Biochemist: The target's only tryptophan sits in a loop at the binding site, between a lysine-rich helix and a strand. The protein is a DUF4189 domain-containing protein from Methylococcaceae, and our partner for it is a helical, 92-residue minibinder.

Target: MKLKLHGLVLSLAFFSGTVMATEYIYRDLMANTLPSPGCSTQAEASAAAAKPYNIKNYSKKFCQTQGYGWHVEAVKDKGKVVCNSCGNNSGNTQCHLEDVVVTCKRIKPGSVGMLPGKS

Starting binder: GVSEKLEQVFMLIYFIDNNIGDELEDNEDLAKELDEIIEEALEKLDEGSREALREARRILRRLLRLFRKYGFSSEFINSAKSAISILSEVLQ

Predicted structure:
């Protein structure tokens, strides 16, 4: 019992030396990507939609819809590939991702770590 | 104040990060390089010490040089220039 109390006191003392850390606000969003403008085989279109950089770029755009300063923390769910015919009778398709889940974050206003001498 | 200025620097870098992908169409190597540079700058800003802020400014100058080299639109160049200028004010 007394060891727990001493540990708590030490934690409080160390905690006071680290109060300048930047704080964040978080939101989860679910959204769909858009198909590429070109048409290709289903295998090629599916691979393009699921490309890691395509997911990353759309995730950034999803978070930007929440307002200035919102950006990506993590992709929680990469969603599923959905493909549709291009309608040009070539058997070609366009694909996109549906139900991508992204955790977005922004700086909590006024929370950025301060340099000594503020005011 | 200083905190408000640093927040503006974060916001400018987030604007760059959120929109740079549109300029990079199919250039994955450059996209990776820019992502790493941006992440490094944000990491130094999160550290927040005077020396970390000097390093962040040096990283942003490197980012600006790449934007000019590859002909990025004025919104990216101006955002990087603004971030560097604000950091220079804080570091005076």
């Amino acid at each position: 019992m007394k060891l727990k109390l001493h540990g708590l006191v030490l934690s409080l003392a160390f905690f006071s030396g680290t109060v300048m850390a930047t704080e964040y606000i978080y939101r989860d969003l679910m959204a769909n990507t858009l198909p590429s403008p070109g048409c290709s085989t289903q295998a090629e279109a599916s691979a393009a939609a699921a490309k890691p950089y395509n997911i990353k770029n759309y995730s950034k755009k999803f978070c930007q819809t929440q307002g200035y300063g919102w950006h990506v923390e993590a992709v929680k769910d990469k969603g599923k590939v959905v493909c549709n015919s291009c309608g040009n009778n070539s058997g070609n398709t366009q694909c996109h991702l549906e139900d991508v889940v992204v955790t977005c974050k922004r700086i909590k206003p006024g929370s950025v770590g301060m340099l000594p001498g503020k005011s | 104040g200083v905190s408000e200025k640093l927040e503006q620097v974060f916001m400018l870098i987030y604007f760059i990060d959120n929109n740079i992908g549109d300029e990079l169409e199919d250039n994955e190597d450059l996209a990776k390089e820019l992502d790493e540079i941006i992440e490094e700058a944000l990491e130094k800003l999160d550290e927040g010490s005077r020396e970390a802020l000097r390093e962040a400014r040096r990283i942003l100058r490197r980012l600006l040089r790449l934007f000019r080299k590859y002909g990025f639109s004025s919104e990216f160049i101006n955002s990087a220039k603004s971030a560097i200028s604000i950091l220079s004010e804080v570091l005076q």

How do they meet?

Structural biologist: Every structure and effect here is a computer prediction, with nothing measured at the bench. The binder's first helix runs past target Val112, Ile107 and the loop holding Trp70. Its second brings acidic side chains to target Lys51, Lys56 and Lys60. This is our baseline, and any design that beats it takes its place.

Biochemist: What does Leu6Phe/Tyr14Arg/Glu28Arg do?

Structural biologist: It is predicted to bind worse. Arg14 hydrogen-bonds to target His71 but gives up the tyrosine's contacts with Gly69 and Ile107. Arg28 forfeits the salt bridge to target Lys51, while Phe6 keeps target Val112 and adds Leu115. The blame can't be divided among them.

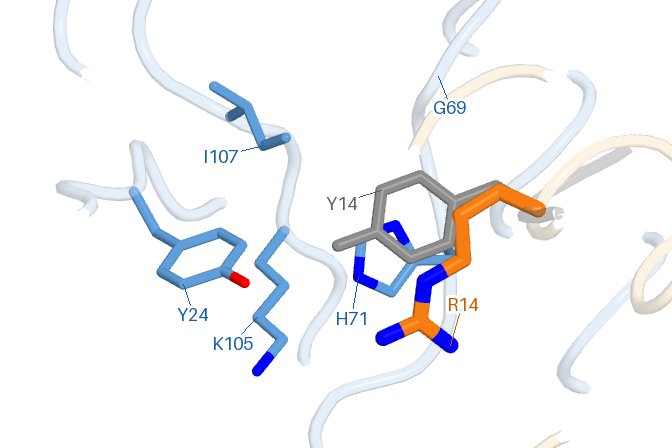
Tyr14Arg near target Gly69, His71 and Ile107, with the old side chain gray, the new one orange and target residues blue. These views use one predicted model apiece and draw its polar contacts as dashes; some don't hold up in repeat predictions, and the text doesn't count them.

Biochemist: And Leu53Met, in the third helix?

Structural biologist: The modelled interface is about as good as before. Methionine reaches target Met114, where leucine had no steady partner, but that apparently adds little.

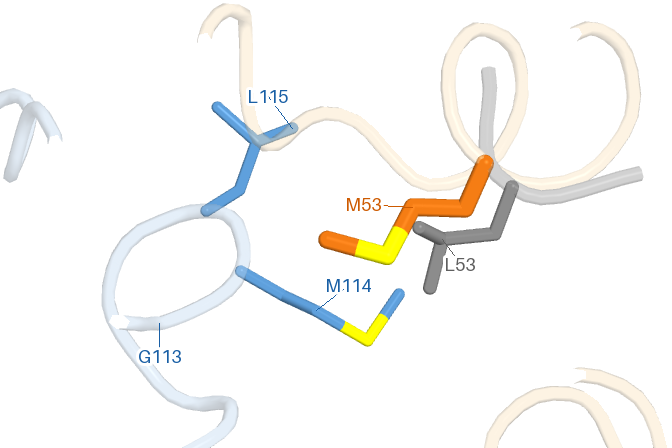
Leu53Met beside target Gly113, Met114 and Leu115.

Biochemist: Phe15Thr, in the first helix?

Structural biologist: Predicted binding holds level. The phenylalanine had no lasting hold on the target, and threonine only grazes target Tyr68.

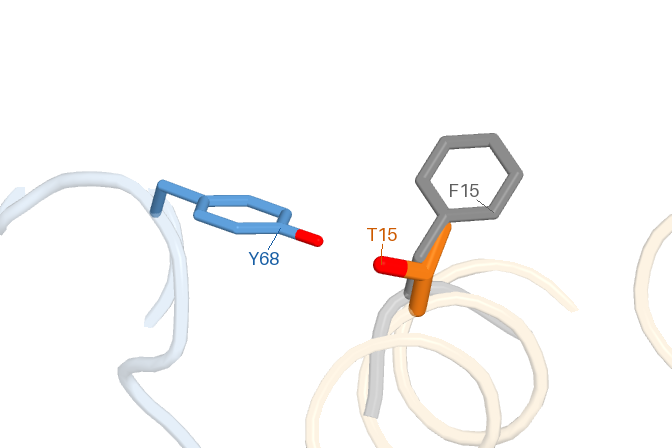
Phe15Thr beside target Tyr68.

Biochemist: What about Val2Ala/Arg50Met?

Structural biologist: No real change is predicted. Neither original residue engaged the target steadily. Ala2 now brushes target Met114 and Ser119, and Met50 rests against Lys118 in the target's tail.

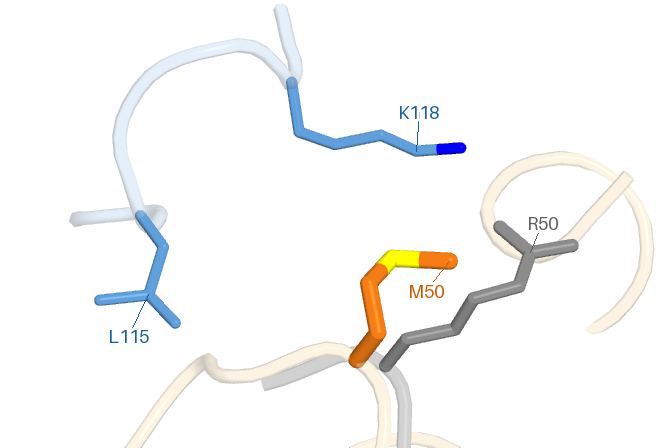
Arg50Met near target Leu115 and Lys118.

Biochemist: Ser3Leu/Leu12Tyr?

Structural biologist: The modelled interface deteriorates. Leu3 lies against target Val112 but lacks the hydroxyl that bonded to its backbone, and Tyr12 loses a faint contact with target Tyr68. New contacts elsewhere don't compensate.

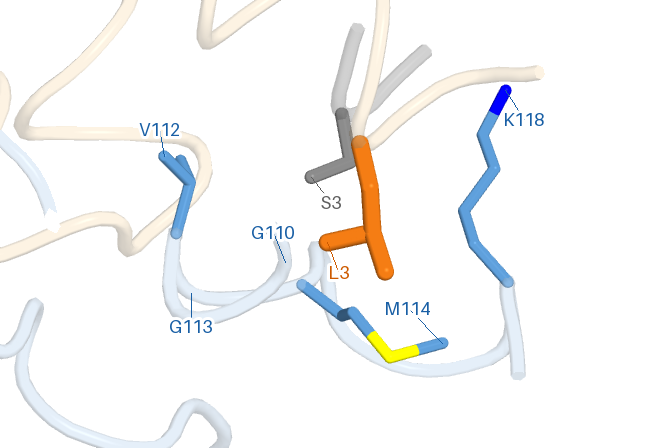
Ser3Leu near target Val112, Gly113 and Met114.

Biochemist: How does Met11Leu/Asp17Asn fare?

Structural biologist: The pair is predicted to diminish binding. The shorter, branched Leu11 keeps target Tyr68 but misses Gly69. Neutral Asn17 reduces the salt bridge with target Lys60 to a glancing touch. Either loss could matter.

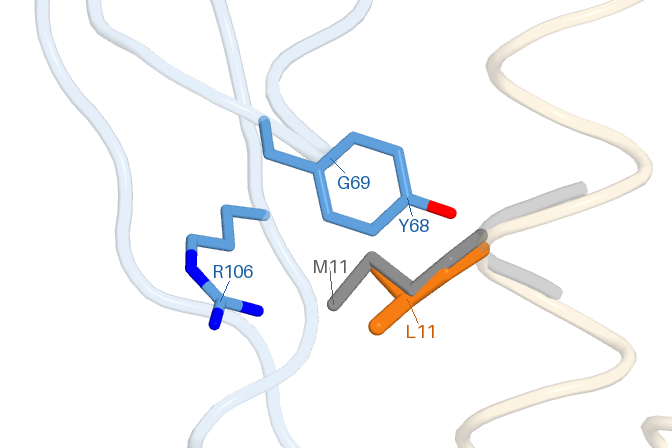
Met11Leu near target Tyr68, Gly69 and Arg106.

Biochemist: And Glu7Phe/Phe10Ile/Tyr14Leu, along the first helix?

Structural biologist: That design is predicted to bind worse, and it sits differently. Phe7 trades a salt bridge with target Arg106 for nonpolar contact with Ile107 and Val112. Binder positions 3, 6 and 10 all let go of target Val112, and Leu14 keeps target Gly69 and His71 but not Ile107.

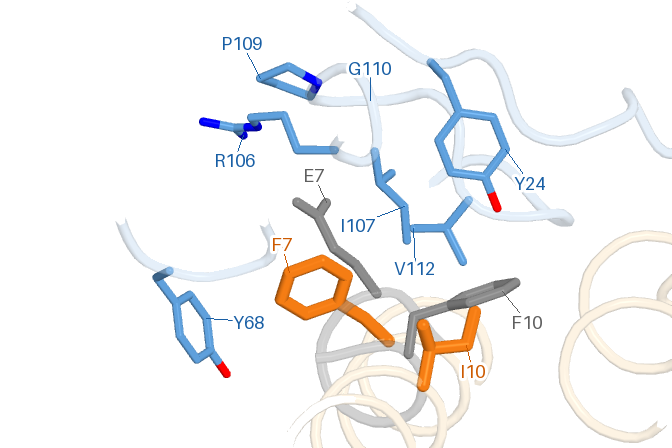
Glu7Phe and Phe10Ile near target Arg106, Ile107 and Val112.

Biochemist: Leu6Val/Asn18His?

Structural biologist: The modelled interface deteriorates. Val6 still meets target Val112, and His18 still meets Gln64, but the asparagine's hydrogen bond to the backbone of target Trp70 disappears. Perhaps a ring can't reproduce the amide's geometry, though binder Ser3 also loses its hydrogen bond.

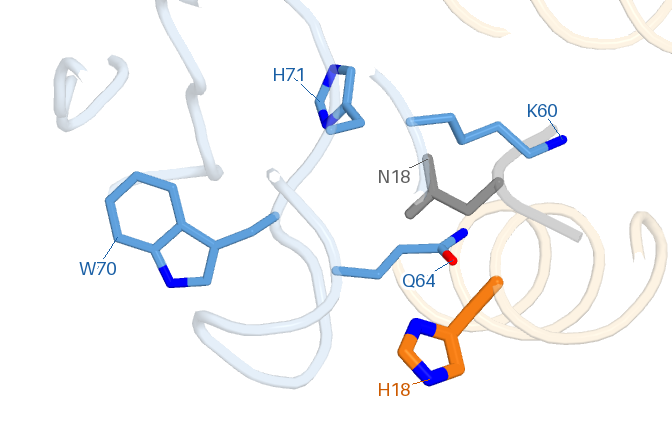
Asn18His near target Gln64, Trp70 and His71.

Biochemist: Lys32Tyr, in the second helix?

Structural biologist: Predicted binding stays much the same. Neither side chain finds a steady partner, and binder Asp17's new contact with target His71 brings no evident benefit.

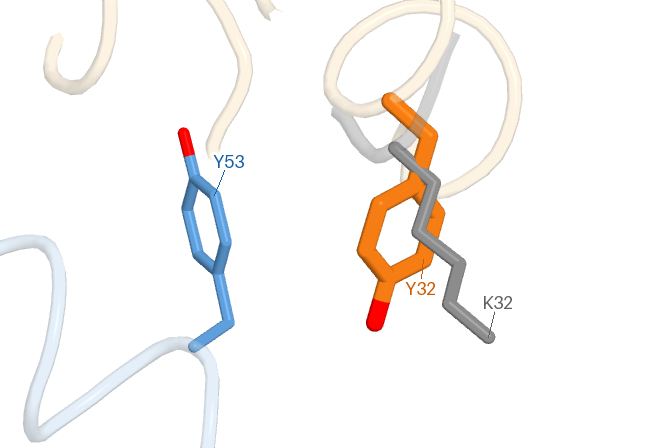
Lys32Tyr near target Tyr53.

Biochemist: What does Asp17Tyr do?

Structural biologist: It is predicted to boost binding, and becomes the baseline. The salt bridge to target Lys60 gives way to packing against that lysine and a hydrogen bond involving backbone. Lysine has a long hydrocarbon stem, which plausibly suits an aromatic ring, and binder Asp35 still pairs with its charge. Binder Glu39 also gains a salt bridge to target Lys56, and binder Asp46 settles against target Tyr24.

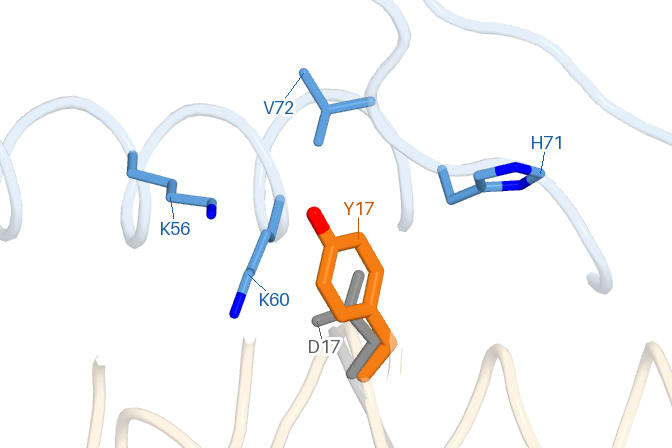
Asp17Tyr near target Lys56, Lys60 and His71.

Biochemist: With Tyr17 in place, what about Val2Ile?

Structural biologist: The modelled interface is essentially unchanged. Valine leans on target Met114 in this baseline, and isoleucine only skims it.

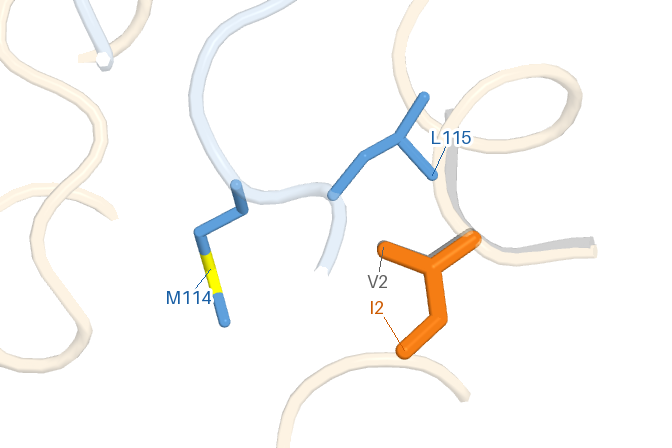
Val2Ile beside target Met114 and Leu115.

Biochemist: Leu6Phe/Tyr17Ala/Asn19Asp?

Structural biologist: It is predicted to bind far worse, with no reliable placement on the target. In the baseline, Leu6 touches target Val112 and Met114, Tyr17 covers Lys60, and Asn19 hydrogen-bonds to Gln64. Removing the ring is a reasonable suspect, but it isn't isolated.

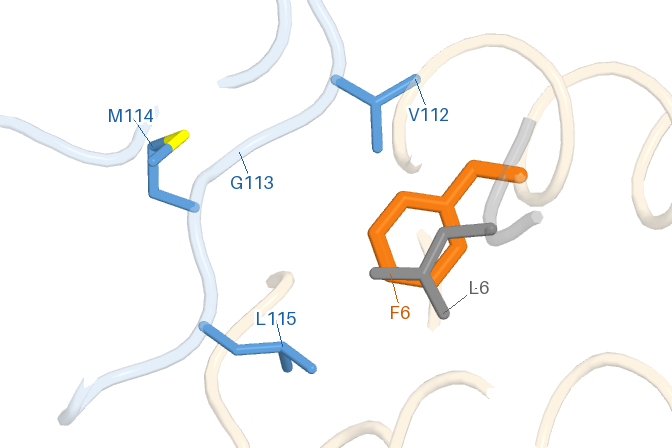
Leu6Phe near target Val112, Met114 and Leu115.

Biochemist: Ala31Ile/Asp46Asn, both in the second helix?

Structural biologist: These are predicted to diminish binding. Ile31 meets target Tyr53 as alanine did, and Asn46 keeps the hydrogen bond to target Tyr24 but no longer nestles against it. Extra bulk or lost charge might be responsible; the contacts don't settle it.

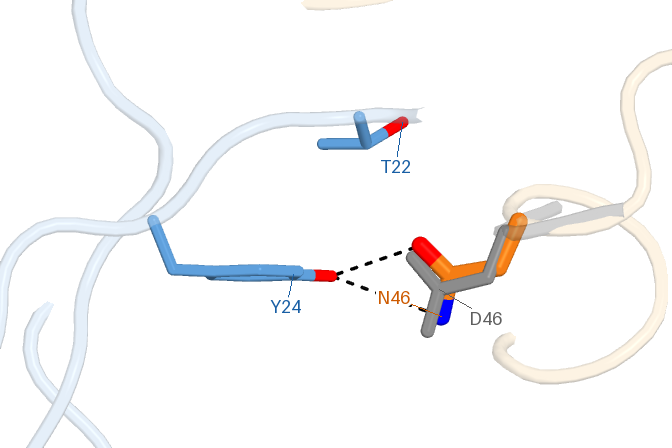
Asp46Asn near target Thr22 and Tyr24.

Biochemist: And Asp35Tyr/Asp46Trp?

Structural biologist: The modelled interface deteriorates sharply, leaving no trustworthy arrangement to inspect. Asp35 had bridged target Lys56 and Lys60 and hydrogen-bonded to Tyr53, while Asp46 held target Tyr24. Large neutral rings can't make those salt bridges and may not fit.

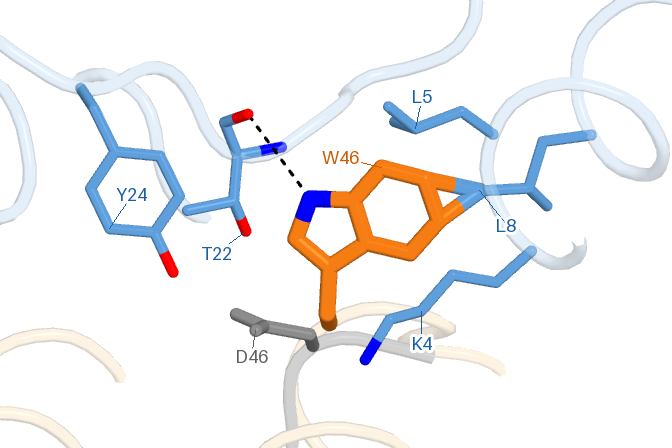
Asp46Trp near target Thr22 and Tyr24.

Biochemist: What about Val2Ile/Tyr14Ile?

Structural biologist: This design is predicted to bind better, so both swaps enter the baseline. Val2Ile alone was neutral, which points to Ile14. It keeps target Gly69 and His71 while shedding Ile107 and a hydrogen bond to Tyr24, and binder Asn18 gains a backbone hydrogen bond with target Gln64. A compact side chain may seat the helix better. Leucine made similar contacts in a design that fared worse, but other swaps accompanied it.

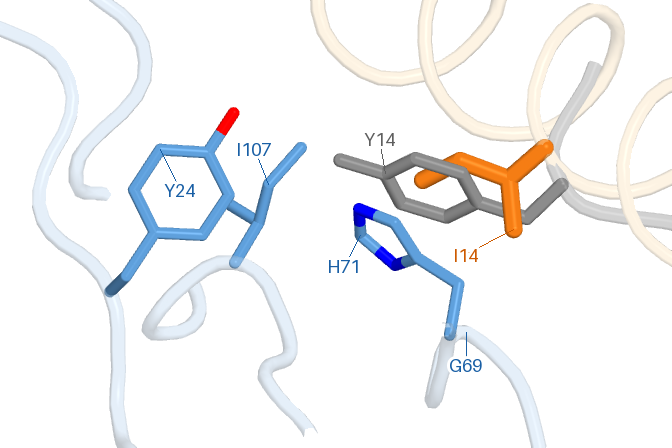
Tyr14Ile near target Tyr24, Gly69, His71 and Ile107.

Biochemist: Leu6Glu/Glu28Gln/Glu47Gln?

Structural biologist: The modelled interface improves, and all three are carried forward. The swapped residues explain little: Glu6 leaves target Val112, Gln28 lies against target Tyr53 as glutamate did in the baseline, and Gln47 just brushes target Val19 and Met20. The binder shifts, however. Its Ile2 bonds backbone to backbone with target Gly113, its Asp22 hydrogen-bonds to target Asn57, and its Asp35 to target Tyr53. That repositioning may be the benefit, even though binder Phe10 leaves target Val112.

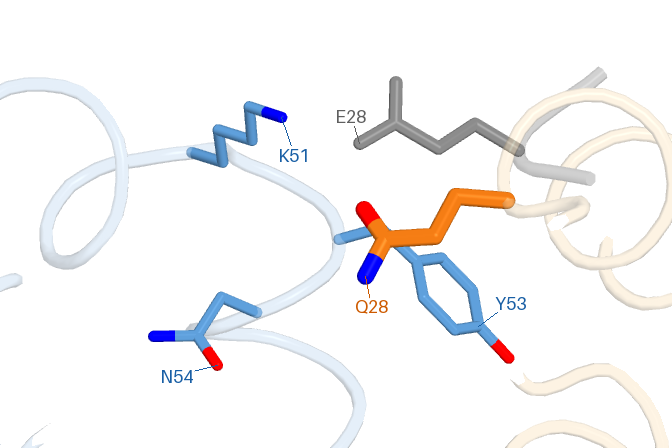
Glu28Gln near target Lys51, Tyr53 and Asn54.

Biochemist: How about Glu4Gly/Tyr17Trp?

Structural biologist: It is predicted to bind much worse. Trp17 keeps the tyrosine's contacts with target Lys60 and adds His71, but Gly4 loses target Val112. The binder moves, breaking its backbone bond to target Gly113 and its Gln28 contact with target Tyr53. Glycine may loosen the helix, or the larger ring may displace it.

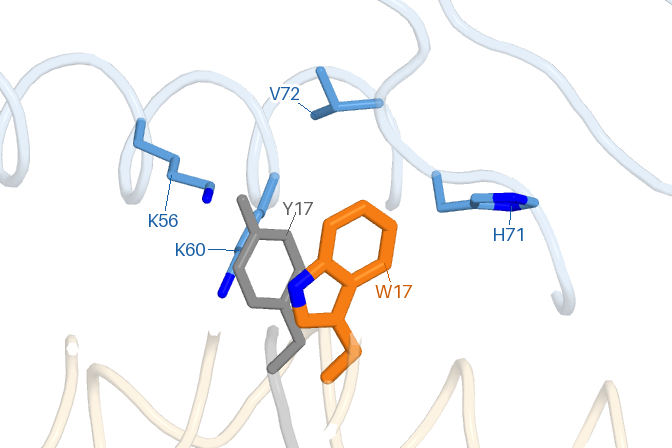
Tyr17Trp near target Lys56, Lys60 and His71.

Biochemist: Gln47Lys?

Structural biologist: Predicted binding is about the same. Like glutamine, lysine only grazes target Met20, so charge seems unimportant at this edge.

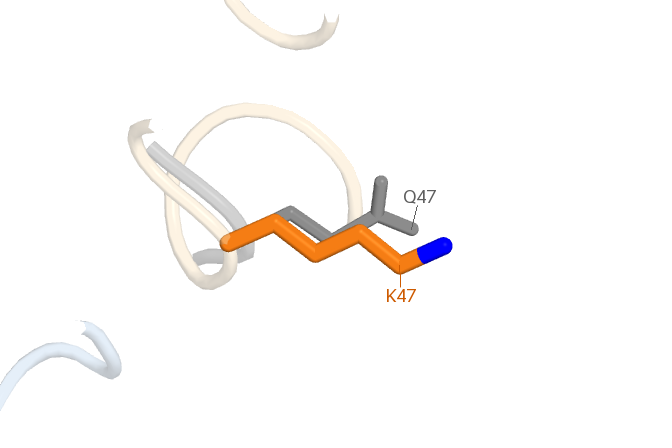
Gln47Lys, with no target residue close enough to be drawn.

Biochemist: And Glu7Gln/Tyr17Arg?

Structural biologist: The pair is predicted to diminish binding severely, and no dependable complex emerges. Glu7 had rested on target Val112. Arg17 would put a positive charge beside target Lys60, so repulsion is plausible, though Gln7 may contribute.

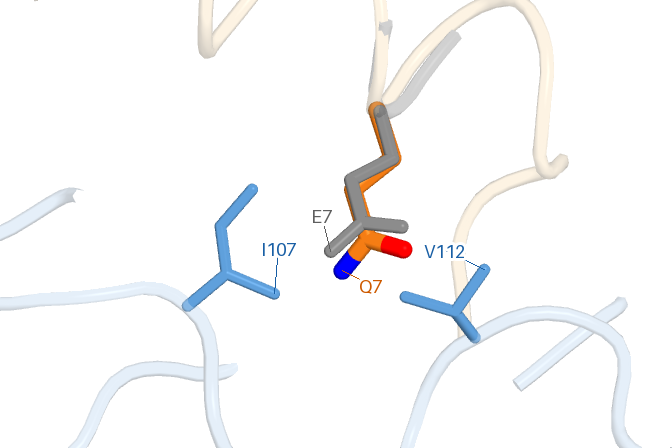
Glu7Gln near target Ile107 and Val112, with the variant laid onto the baseline's pose.

Biochemist: Which design comes out best overall?

Structural biologist: The one carrying Val2Ile/Leu6Glu/Tyr14Ile/Asp17Tyr/Glu28Gln/Glu47Gln. It is predicted to bind far better than the start, with a confidently modelled interface.

Final binder: GISEKEEQVFMLIIFIYNNIGDELEDNQDLAKELDEIIEEALEKLDQGSREALREARRILRRLLRLFRKYGFSSEFINSAKSAISILSEVLQ

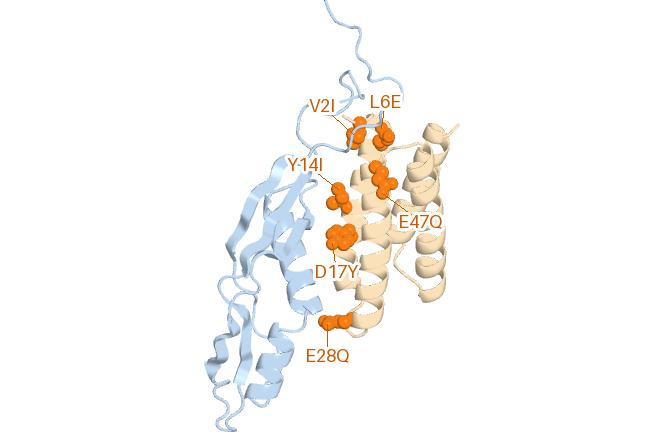
The whole final complex, with the target pale blue, the binder pale orange and side chains that differ from the start as orange spheres.

Biochemist: So what does this target want from a binder?

Structural biologist: The predictions favor a first helix with nonpolar side chains along its middle: Phe10 against target Thr22 and Ile107, Met11 over Tyr68 and Gly69, and compact Ile14 over Gly69 and His71. They favor tyrosine at binder position 17 against target Lys60, and the Asn18 amide between target Gln64 and the Trp70 backbone. Near the binder's start, the Ile2 backbone meets target Gly113, while Glu4 and Glu7 flank target Val112.

The favored design also answers the target's lysines with acids: Asp22 for Lys61, Asp35 for Lys56 and Lys60, and Glu39 for Lys56. Small Ala31 sits against target Tyr53, and Asp46 holds target Tyr24.

The predictions argue against replacing Tyr17 with alanine, arginine or tryptophan, and against bulky rings at binder positions 35 and 46, although those swaps all came in combinations. Changes at binder positions 15, 32, 47, 50 and 53 offer little predicted gain.